# Fitting an antibody Fv to ribonuclease VapC

The site considered here, on the bacterial ribonuclease VapC, posed a problem of mixed chemistry. Arginines and aspartates lay among nonpolar side chains and loops with exposed backbone. A binder covering such a surface had to fit the greasy parts while replacing the hydrogen bonds that the polar parts made with water.

Every structure below was predicted, and every verdict on binding came from scoring a modelled interface, with nothing measured.

Target: MVVDTSAVLAVLLGAPPAAALVEQLHAAVQPAVAAPTRTEILLVALVKLGEVGRNRAEQFLEQQVILTIPWDQALADAAADAFQRFGRGRHPAGLNFGDCFSYALARHFRVPLLFVGDDFSRTDLPSLR

Starting Fv: VH: EVQLVQSGAEVKKPGESLRISCKGSGYTFTDFSIEWVRQMPGKGLEWMGDINPKSGVATYSPSFQGHVTISADKSISTAYLQWSSLKASDTAMYYCARPLNVETSALAYWGQGTLVTVSS VL: DIVMTQTPLSLPVTPGEPASISCKSSQSLLYEGLQFNMQTWYLQKPGQSPQLLIYWVSKRFSGVPDRFSGSGSGTDFTLKISRVEAEDVGVYYCQNVVRARLTFGQGTKLEIK

The two are predicted to dock like this:
């Protein structure tokens, strides 16, 4: 299972789906984030919640045993292809820069993606629910 | 009870169009991709592409990009494989298949196959 | 491009004896610390659709006899049949996920000699 920034932030901010997201993480086979997605999570947590928020994000990733996947050229090219195909201004899915890393990792390995919102549901990724 | 039932065998001439179908039953059709696999006479299995029936978004093997169209009508739980202009080299058995679950691409459920024969 | 190579391509076997089929990828399918176990085995009996045998490298699909076992990692995968039976004849295919694509080996034809 690949985890998008939107899912992690929903848990950290206590948004309504948080409990269901944590349950899905506990059931997951090898939850993982792209290395760029880890950076996005930490930066957004810092901006929204300060240093305490960044520390909580790091602790959450550790406690949930979320693996960080190194980002090589093959995955970088896959993320660029994701934008070309599903990107904002190009496709109704409207993926932004950050979304493309989560999409590319999940599609590259054909594993599910955990997210909040509608963007990824308009791609070829399988639905978890 | 999961079943994939494909349309019957086809005999066609080069240049003709064709659409074959794969109807899923015994499960929620929009929850799983449908994969298309070609088997040329006496040859192995070749992945052609897939579709997410919920979104209607298809992905193609580079070898088939631009030659075939994969689509679905989720209202009748049916996926399609379509050629606008058949070639003699399209003579093959065509299978549809569905993954076991969303966490793997292991194809647990297969249609019976549709034999397409293209000859002059 | 990553290819899946099966050996042998033809495997004549005496009933009751073991059989082993190798499948190798041209590049490793593993990322450091990540074990997405995506390797799969199928059997296509004469005149039939393919059927799933083994997924996630070593997990038997429902109804598959325990004489079938899968193993391997990285680039090298093996299907073993501990005691071949007449009903095991057919073509065996390995399959992996390669950059979002399903990639099959060439097939191994198992025959009773």
């Amino acid at each position: 299972m690949v985890v998008d920034t939107s899912a992690v932030l929903a848990v950290l901010l206590g948004a309504p789906p948080a409990a269901a997201l944590v349950e899905q993480l506990h059931a997951a086979v090898q939850p993982a984030v792209a290395a760029p997605t880890r950076t996005e999570i930490l930066l957004v947590a810092l901006v929204k919640l300060g240093e305490v928020g960044r520390n909580r994000a790091e602790q959450f990733l550790e406690q949930q045993v979320i693996l960080t996947i190194p980002w090589d050229q093959a995955l970088a090219d896959a993320a660029a292809d994701a934008f070309q195909r599903f990107g904002r201004g190009r496709h109704p899915a409207g993926l932004n820069f950050g979304d493309c890393f989560s999409y590319a990792l999940a599609r590259h390995f054909r594993v599910p993606l955990l997210f909040v919102g509608d963007d990824f549901s308009r791609t070829d990724l399988p639905s978890l629910r | 009870e999961v079943q994939l039932v494909q349309s019957g065998a086809e005999v066609k001439k080069p240049g003709e169009s064709l659409r074959i179908s794969c109807k899923g039953s015994g499960y929620t059709f929009t929850d799983f991709s449908i994969e298309w696999v070609r088997q040329m006479p006496g040859k192995g299995l070749e992945w052609m592409g897939d579709i997410n029936p919920k979104s209607g978004v298809a992905t193609y093997s580079p070898s088939f990009q631009g030659h075939v169209t994969i689509s679905a009508d989720k209202s009748i739980s049916t996926a399609y494989l379509q050629w606008s202009s058949l070639k003699a080299s399209d003579t093959a058995m065509y299978y549809c298949a569905r993954p076991l679950n969303v966490e793997t691409s292991a194809l647990a459920y297969w249609g019976q196959g549709t034999l397409v024969t293209v000859s002059s | 491009d990553i290819v899946m190579t099966q050996t042998p391509l033809s495997l004549p076997v005496t009933p009751g004896e073991p059989a082993s089929i190798s499948c190798k990828s041209s590049q490793s399918l593993l990322y450091e610390g990540l074990q997405f176990n995506m390797q799969t085995w199928y059997l296509q009996k004469p005149g039939q659709s393919p059927q799933l045998l083994i997924y996630w490298v070593s997990k038997r699909f429902s109804g598959v006899p325990d004489r079938f076992s899968g193993s391997g990692s990285g680039t090298d995968f093996t299907l073993k049949i501990s005691r071949v039976e007449a009903e095991d004849v057919g073509v065996y295919y390995c399959q992996n996920v390669v950059r979002a694509r399903l990639t099959f080996g060439q097939g191994t034809k198992l025959e009773i000699k």

Residues were numbered sequentially along each chain, not by an antibody convention. Each candidate was made from the current lead and compared with it. The starting Fv, the first lead, had no reliable placement on VapC.

## 1. Heavy-chain V57I

This change added a methylene to heavy-chain Val57 in CDR-H2, whose partners were unknown. The candidate was less likely to bind, by the model. Its placement remained uncertain, so no contact explained the decline.

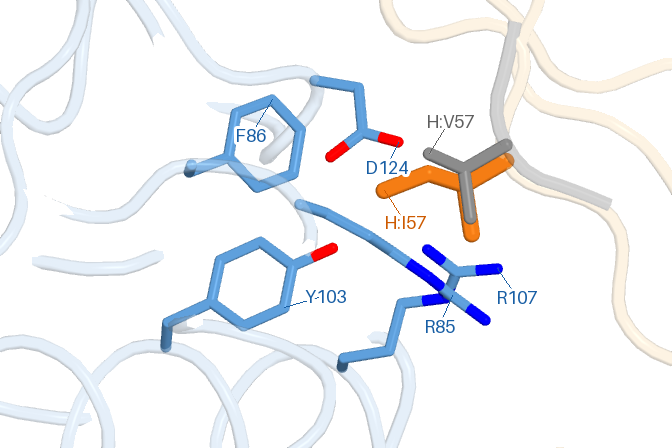
Heavy-chain V57I is shown near target Arg85, Phe86 and Asp124, with the old binder laid onto the new pose, the old side chain gray, the new one orange and target residues blue. Only one of the repeated predictions is pictured each time, with dashes for its possible hydrogen bonds; a bond that most other predictions lack is treated as absent in the text.

## 2. Light-chain L29F/R101W

Aromatic rings replaced light-chain Leu29 in CDR-L1 and Arg101 in CDR-L3, neither of which had defined contacts. The pair underperformed in silico. No dependable pose emerged, and the two effects could not be separated.

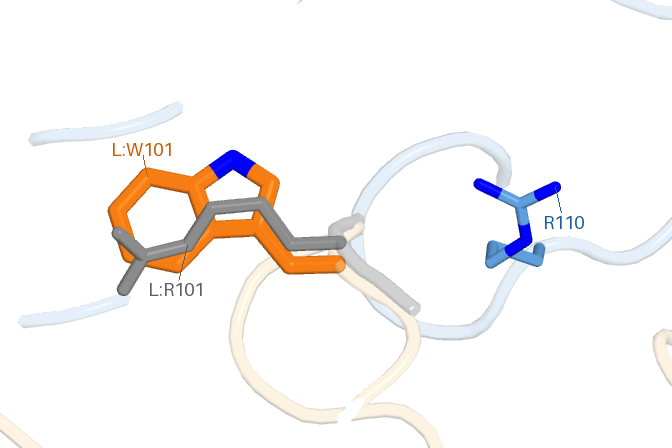
Light-chain R101W is shown with target Arg110.

## 3. Light-chain R101L

Light-chain Arg101, still without a known partner, alone became leucine. The result was inferior by the score. Losing a charged, flexible side chain may have mattered, but there was no trustworthy pose to confirm it.

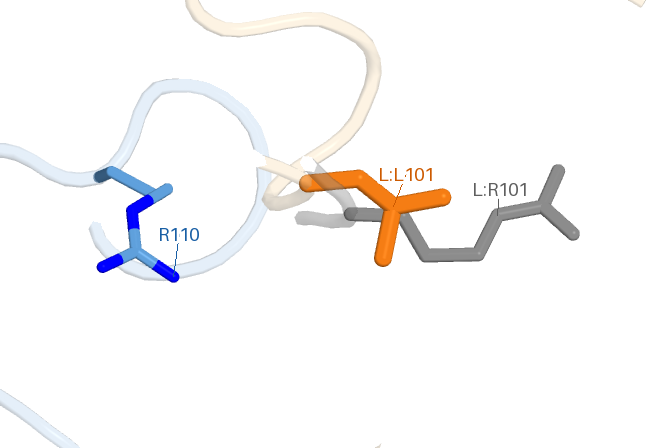
Light-chain R101L appears with target Arg110.

## 4. Heavy-chain T59E / light-chain L102S

Heavy-chain Thr59 in CDR-H2 became acidic, while light-chain Leu102 in CDR-L3 became small and polar. Neither had established contacts. The model judged binding less likely, and the unsettled complex offered no reason.

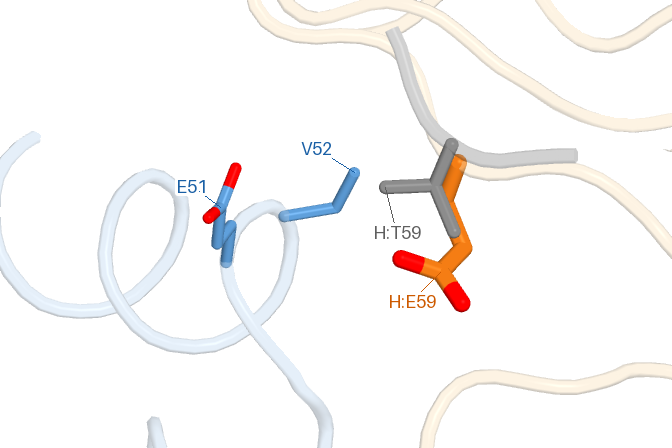
Heavy-chain T59E is drawn with target Glu51 and Val52, the old binder superposed on the new pose.

## 5. Heavy-chain E35D

Heavy-chain Glu35 in CDR-H1, its partners unresolved, kept its charge but lost a methylene. This candidate underperformed the current lead in silico. Shorter reach was a possible cause, though the pose stayed doubtful.

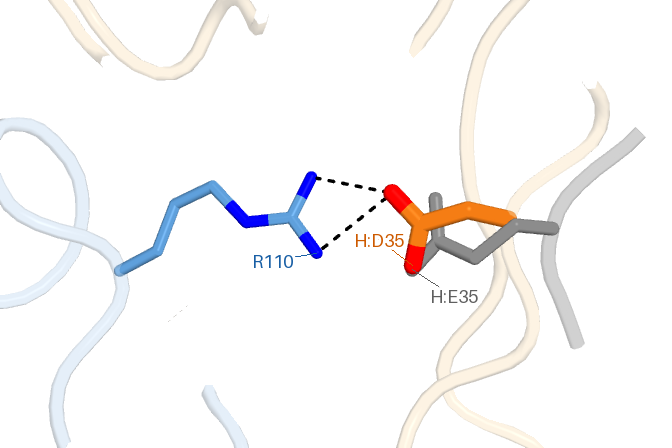
Heavy-chain E35D is shown with target Arg110.

## 6. Heavy-chain S105Y

A bulky tyrosine replaced heavy-chain Ser105 in CDR-H3, which had no assignable contacts. By the score, the candidate was inferior. The ring could not be placed reliably, leaving the cause open.

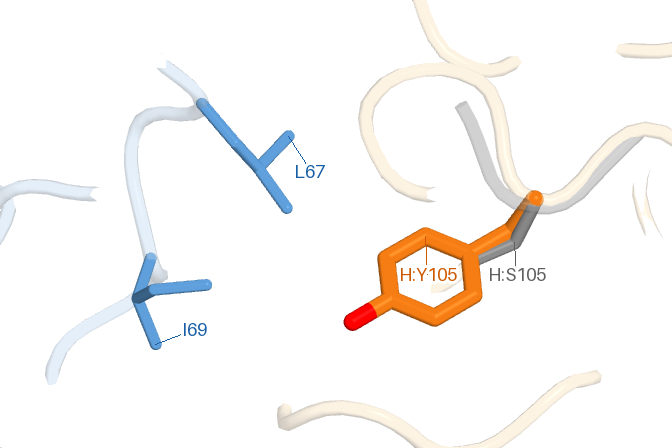
Heavy-chain S105Y appears with target Leu67 and Ile69, the old binder overlaid on the new pose.

## 7. Heavy-chain S105G / light-chain R101G

Glycine replaced both heavy-chain Ser105 and light-chain Arg101, whose contacts were undefined. Binding became less likely, by the model, and no firm pose appeared. Tryptophan, leucine and glycine at light-chain position 101 had all accompanied declines, hinting that arginine was useful there, although only leucine was tested alone.

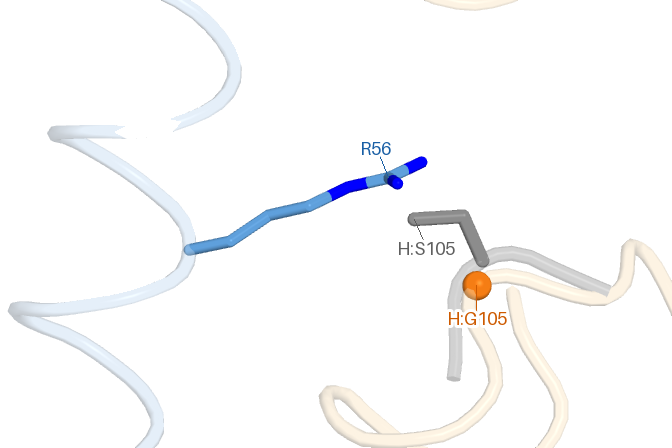
Heavy-chain S105G is drawn with target Arg56, the old binder superposed on the new pose.

## 8. Heavy-chain V102M/E103Y

In CDR-H3, heavy-chain Val102 became a longer methionine and Glu103 traded its charge for a ring. What either had touched was unknown. The candidate underperformed in silico, with no credible contacts to explain why.

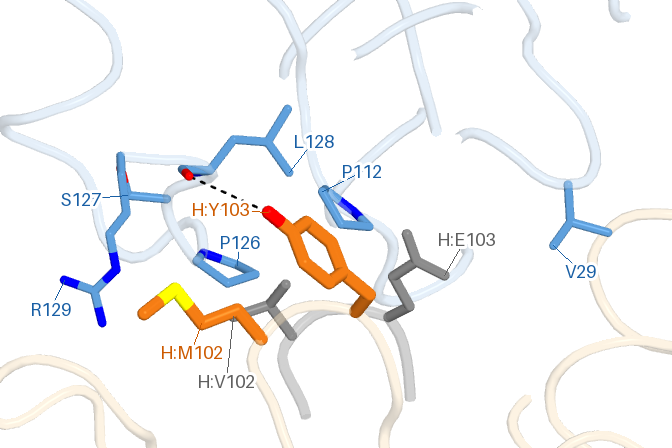
Heavy-chain V102M/E103Y is shown with target Val29, Pro112, Pro126 and Leu128.

## 9. Heavy-chain E35P/N52D

Heavy-chain Glu35 became proline, and Asn52 in CDR-H2 became aspartate; neither had a settled partner. The score rated the pair inferior, and the pose remained unreliable. Together with E35D, this suggested a preference for glutamate at heavy-chain position 35, though proline's rigidity or the new charge could also have contributed.

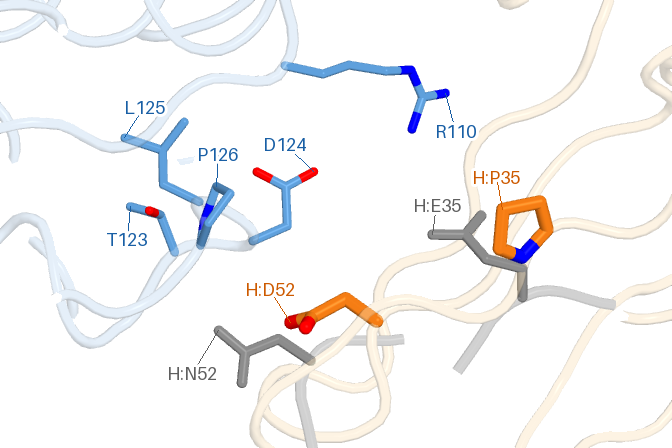
Heavy-chain E35P/N52D appears with target Arg110, Thr123, Asp124 and Leu125.

## 10. Light-chain A100Q

Light-chain Ala100 in CDR-L3, with no known contacts, became a longer, polar glutamine. The model found this candidate less likely to bind. Crowding was conceivable, but no secure pose showed it. The starting Fv remained the current lead.

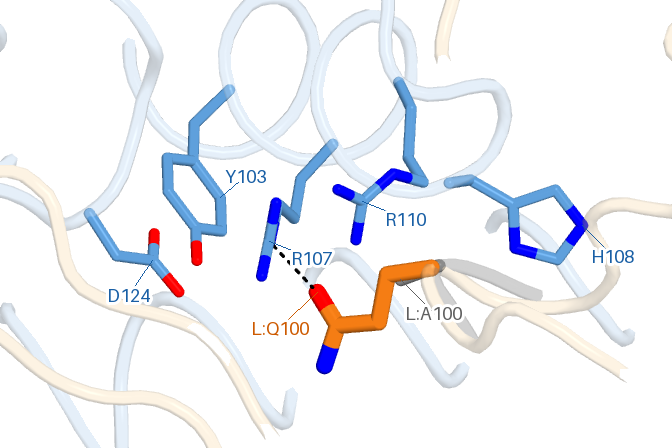
Light-chain A100Q is drawn with target Arg107, His108 and Arg110.

## 11. Light-chain L34M/A100G

Light-chain Leu34 in CDR-L1 became an unbranched methionine, and Ala100 lost its methyl group. Neither had been reliably located against VapC. The candidate was far superior by the score and became the current lead, carrying both changes forward.

The complex now had a defined pose. Light-chain Met34 rested against target Leu67 and Ile69. The backbone of light-chain Gly100 hydrogen-bonded to target Arg107 and Arg110 and to the backbone of His108. Glycine, which permits close approach and unusual backbone angles, plausibly let the loop make these bonds. Neither change was tested alone, however, so the credit belonged to the pair.

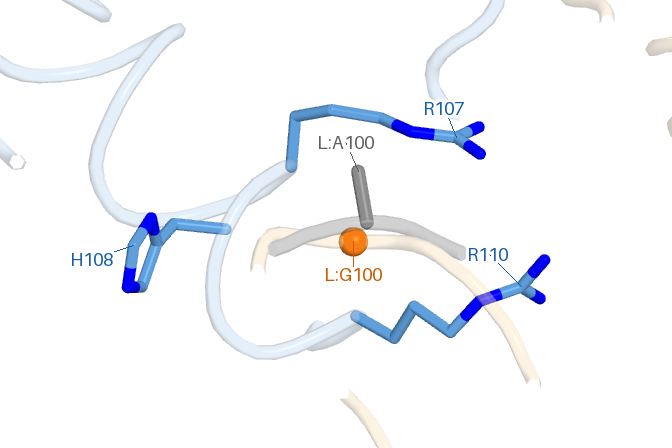
Light-chain A100G is shown with target Arg107, His108 and Arg110.

## 12. Heavy-chain A58R / light-chain G100N

Arginine replaced heavy-chain Ala58 in CDR-H2, whose backbone hydrogen-bonded to target Arg85. Asparagine replaced light-chain Gly100, the partner of target Arg107, His108 and Arg110. This candidate was far less likely to bind, by the model.

The defined pose was lost. A side chain at light-chain position 100 may have obstructed the backbone bonds, consistent with the earlier alanine and glutamine. Repulsion between the new arginine and target Arg85 was another possibility.

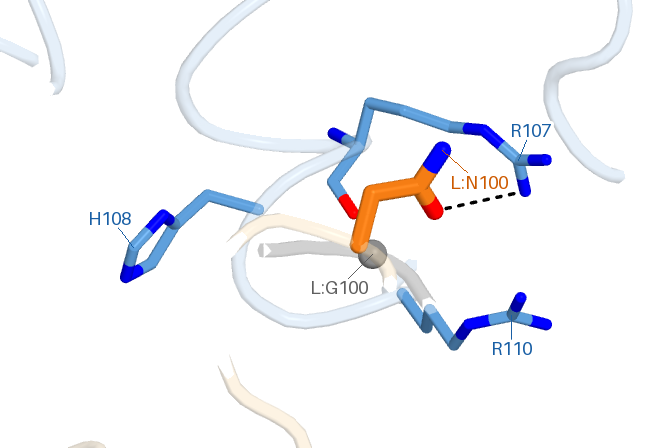
Light-chain G100N appears with target Arg107, His108 and Arg110.

## 13. Heavy-chain S55T / light-chain F36Y

Heavy-chain Ser55 in CDR-H2, which touched target Arg122 and hydrogen-bonded to the Thr123 backbone, gained a methyl. Light-chain Phe36 in CDR-L1, which lay against target Phe109 and Val111, gained a hydroxyl. The pair underperformed by a wide margin in silico.

Heavy-chain Thr55 kept serine's contacts, but light-chain Tyr36 had no consistent partner, although light-chain Met34 now reached target Phe109. Burying a hydroxyl against nonpolar groups is costly, so tyrosine seemed the likelier cause, though it was not isolated.

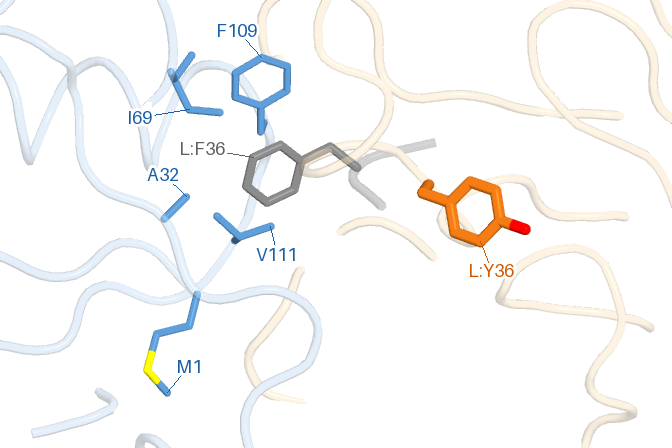
Light-chain F36Y is drawn with target Ala32, Ile69, Phe109 and Val111.

## 14. Heavy-chain S55R

Heavy-chain Ser55, beside target Arg122 and bonded to the Thr123 backbone, alone became arginine. The score placed this candidate far below the current lead. The Fv no longer had a dependable placement, perhaps because a long cation could neither fit serine's space nor sit comfortably next to target Arg122.

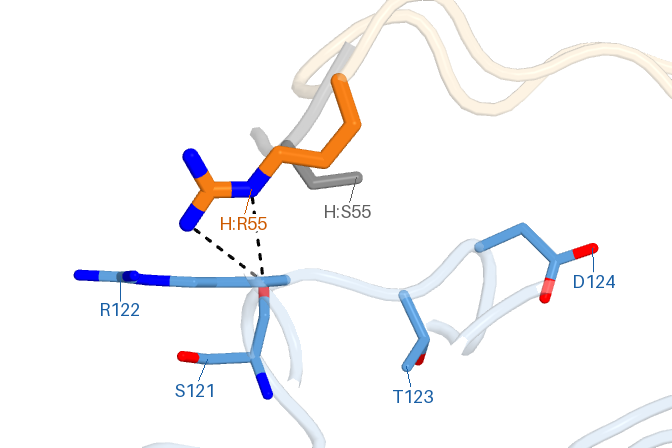
Heavy-chain S55R is shown with target Ser121, Arg122, Thr123 and Asp124.

## 15. Light-chain M38Q

Light-chain Met38 in CDR-L1, which only grazed target Phe109, became glutamine. The candidate outperformed the current lead in silico and replaced it.

Light-chain Gln38 hydrogen-bonded to the backbone of target Phe109 and Arg110. Its amide, similar in reach to methionine, probably satisfied polar groups that a thioether could not. The surrounding contacts also shifted: light-chain Tyr31 settled against target Asp72, the light-chain Gly33 backbone bonded to target Gln30, and light-chain Met34 exchanged target Leu67 for Phe109.

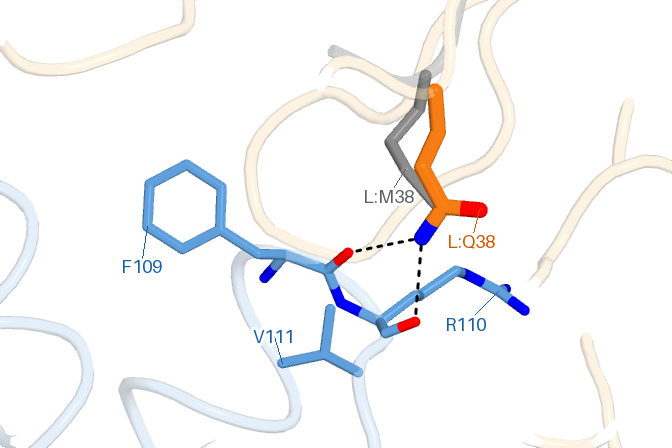
Light-chain M38Q appears with target Phe109, Arg110 and Val111.

## 16. Light-chain Q35Y/F36A

In CDR-L1, tyrosine replaced light-chain Gln35, which met target Gln30 through packing and a backbone hydrogen bond. Alanine replaced light-chain Phe36, which covered target Gln30, Ala32, Phe109 and Val111. The candidate was about level by the score and was not kept.

Light-chain Tyr35 bonded to the backbone of target Met1 and Gln30 and lay across Gln30, Ala32, Leu67, Ile69 and Phe109. Light-chain Ala36 touched target Phe109 and bonded through its backbone to Gln30. However, light-chain Leu30 left target Phe109, and light-chain Tyr31 lost its hydrogen bond to target Asp72 and its contact with Leu75. Moving the ring by one position apparently gained about as much as it lost.

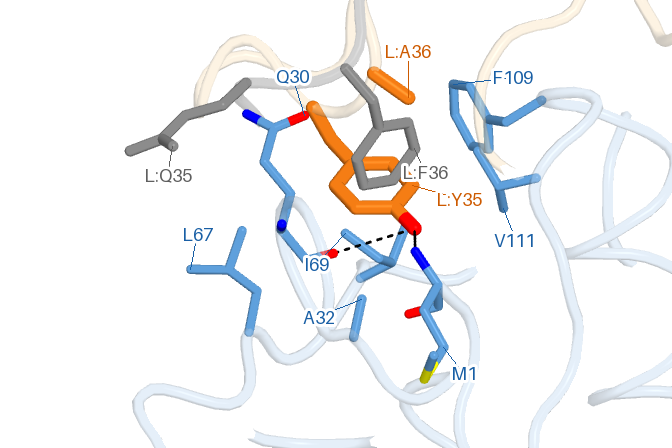
Light-chain Q35Y/F36A is drawn with target Met1, Gln30, Ala32, Leu67, Ile69, Phe109 and Val111.

## What the predictions favored

The best design was candidate 15, carrying light-chain L34M/M38Q/A100G. It had a confidently predicted interface and was far more likely to bind than the start, by the model.

Final Fv: VH: EVQLVQSGAEVKKPGESLRISCKGSGYTFTDFSIEWVRQMPGKGLEWMGDINPKSGVATYSPSFQGHVTISADKSISTAYLQWSSLKASDTAMYYCARPLNVETSALAYWGQGTLVTVSS VL: DIVMTQTPLSLPVTPGEPASISCKSSQSLLYEGMQFNQQTWYLQKPGQSPQLLIYWVSKRFSGVPDRFSGSGSGTDFTLKISRVEAEDVGVYYCQNVVRGRLTFGQGTKLEIK

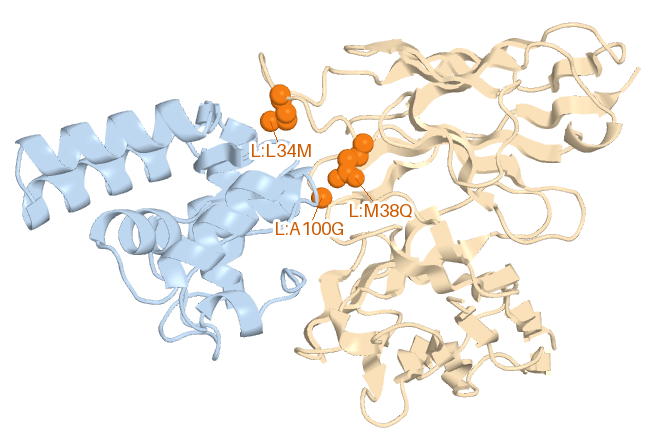
The whole final complex is shown with VapC pale blue, the Fv pale orange and side chains that differ from the start as orange spheres.

Around target Arg107 to Arg110, the predictions favored close hydrogen bonding and complementary charge. Glycine at light-chain position 100 offered its backbone, and glutamine at light-chain position 38 offered an amide. Heavy-chain Glu35 formed a salt bridge with target Arg110, and heavy-chain Asp50 paired with both arginines, despite lying near target Asp124.

On the patch around target Ile69, Phe109 and Val111, the model favored nonpolar and aromatic cover from light-chain Leu30, Tyr31, Met34 and Phe36. Tyrosine at position 35 with alanine at 36 served about as well. Along target Arg122 to Leu125, compact heavy-chain residues carried the interface: Asn52 and Ser55 bonded to target backbone, Thr59 bonded to target Asp124, and Val57 supplied packing.

The clearest thing to avoid was arginine at heavy-chain position 55. The predictions also disfavored shortening heavy-chain Glu35, enlarging heavy-chain Val57 or Ser105, replacing light-chain Arg101, and placing an amide side chain at light-chain position 100. Tyrosine at light-chain position 36 and arginine at heavy-chain position 58 were suspect too, on the weaker evidence of paired changes.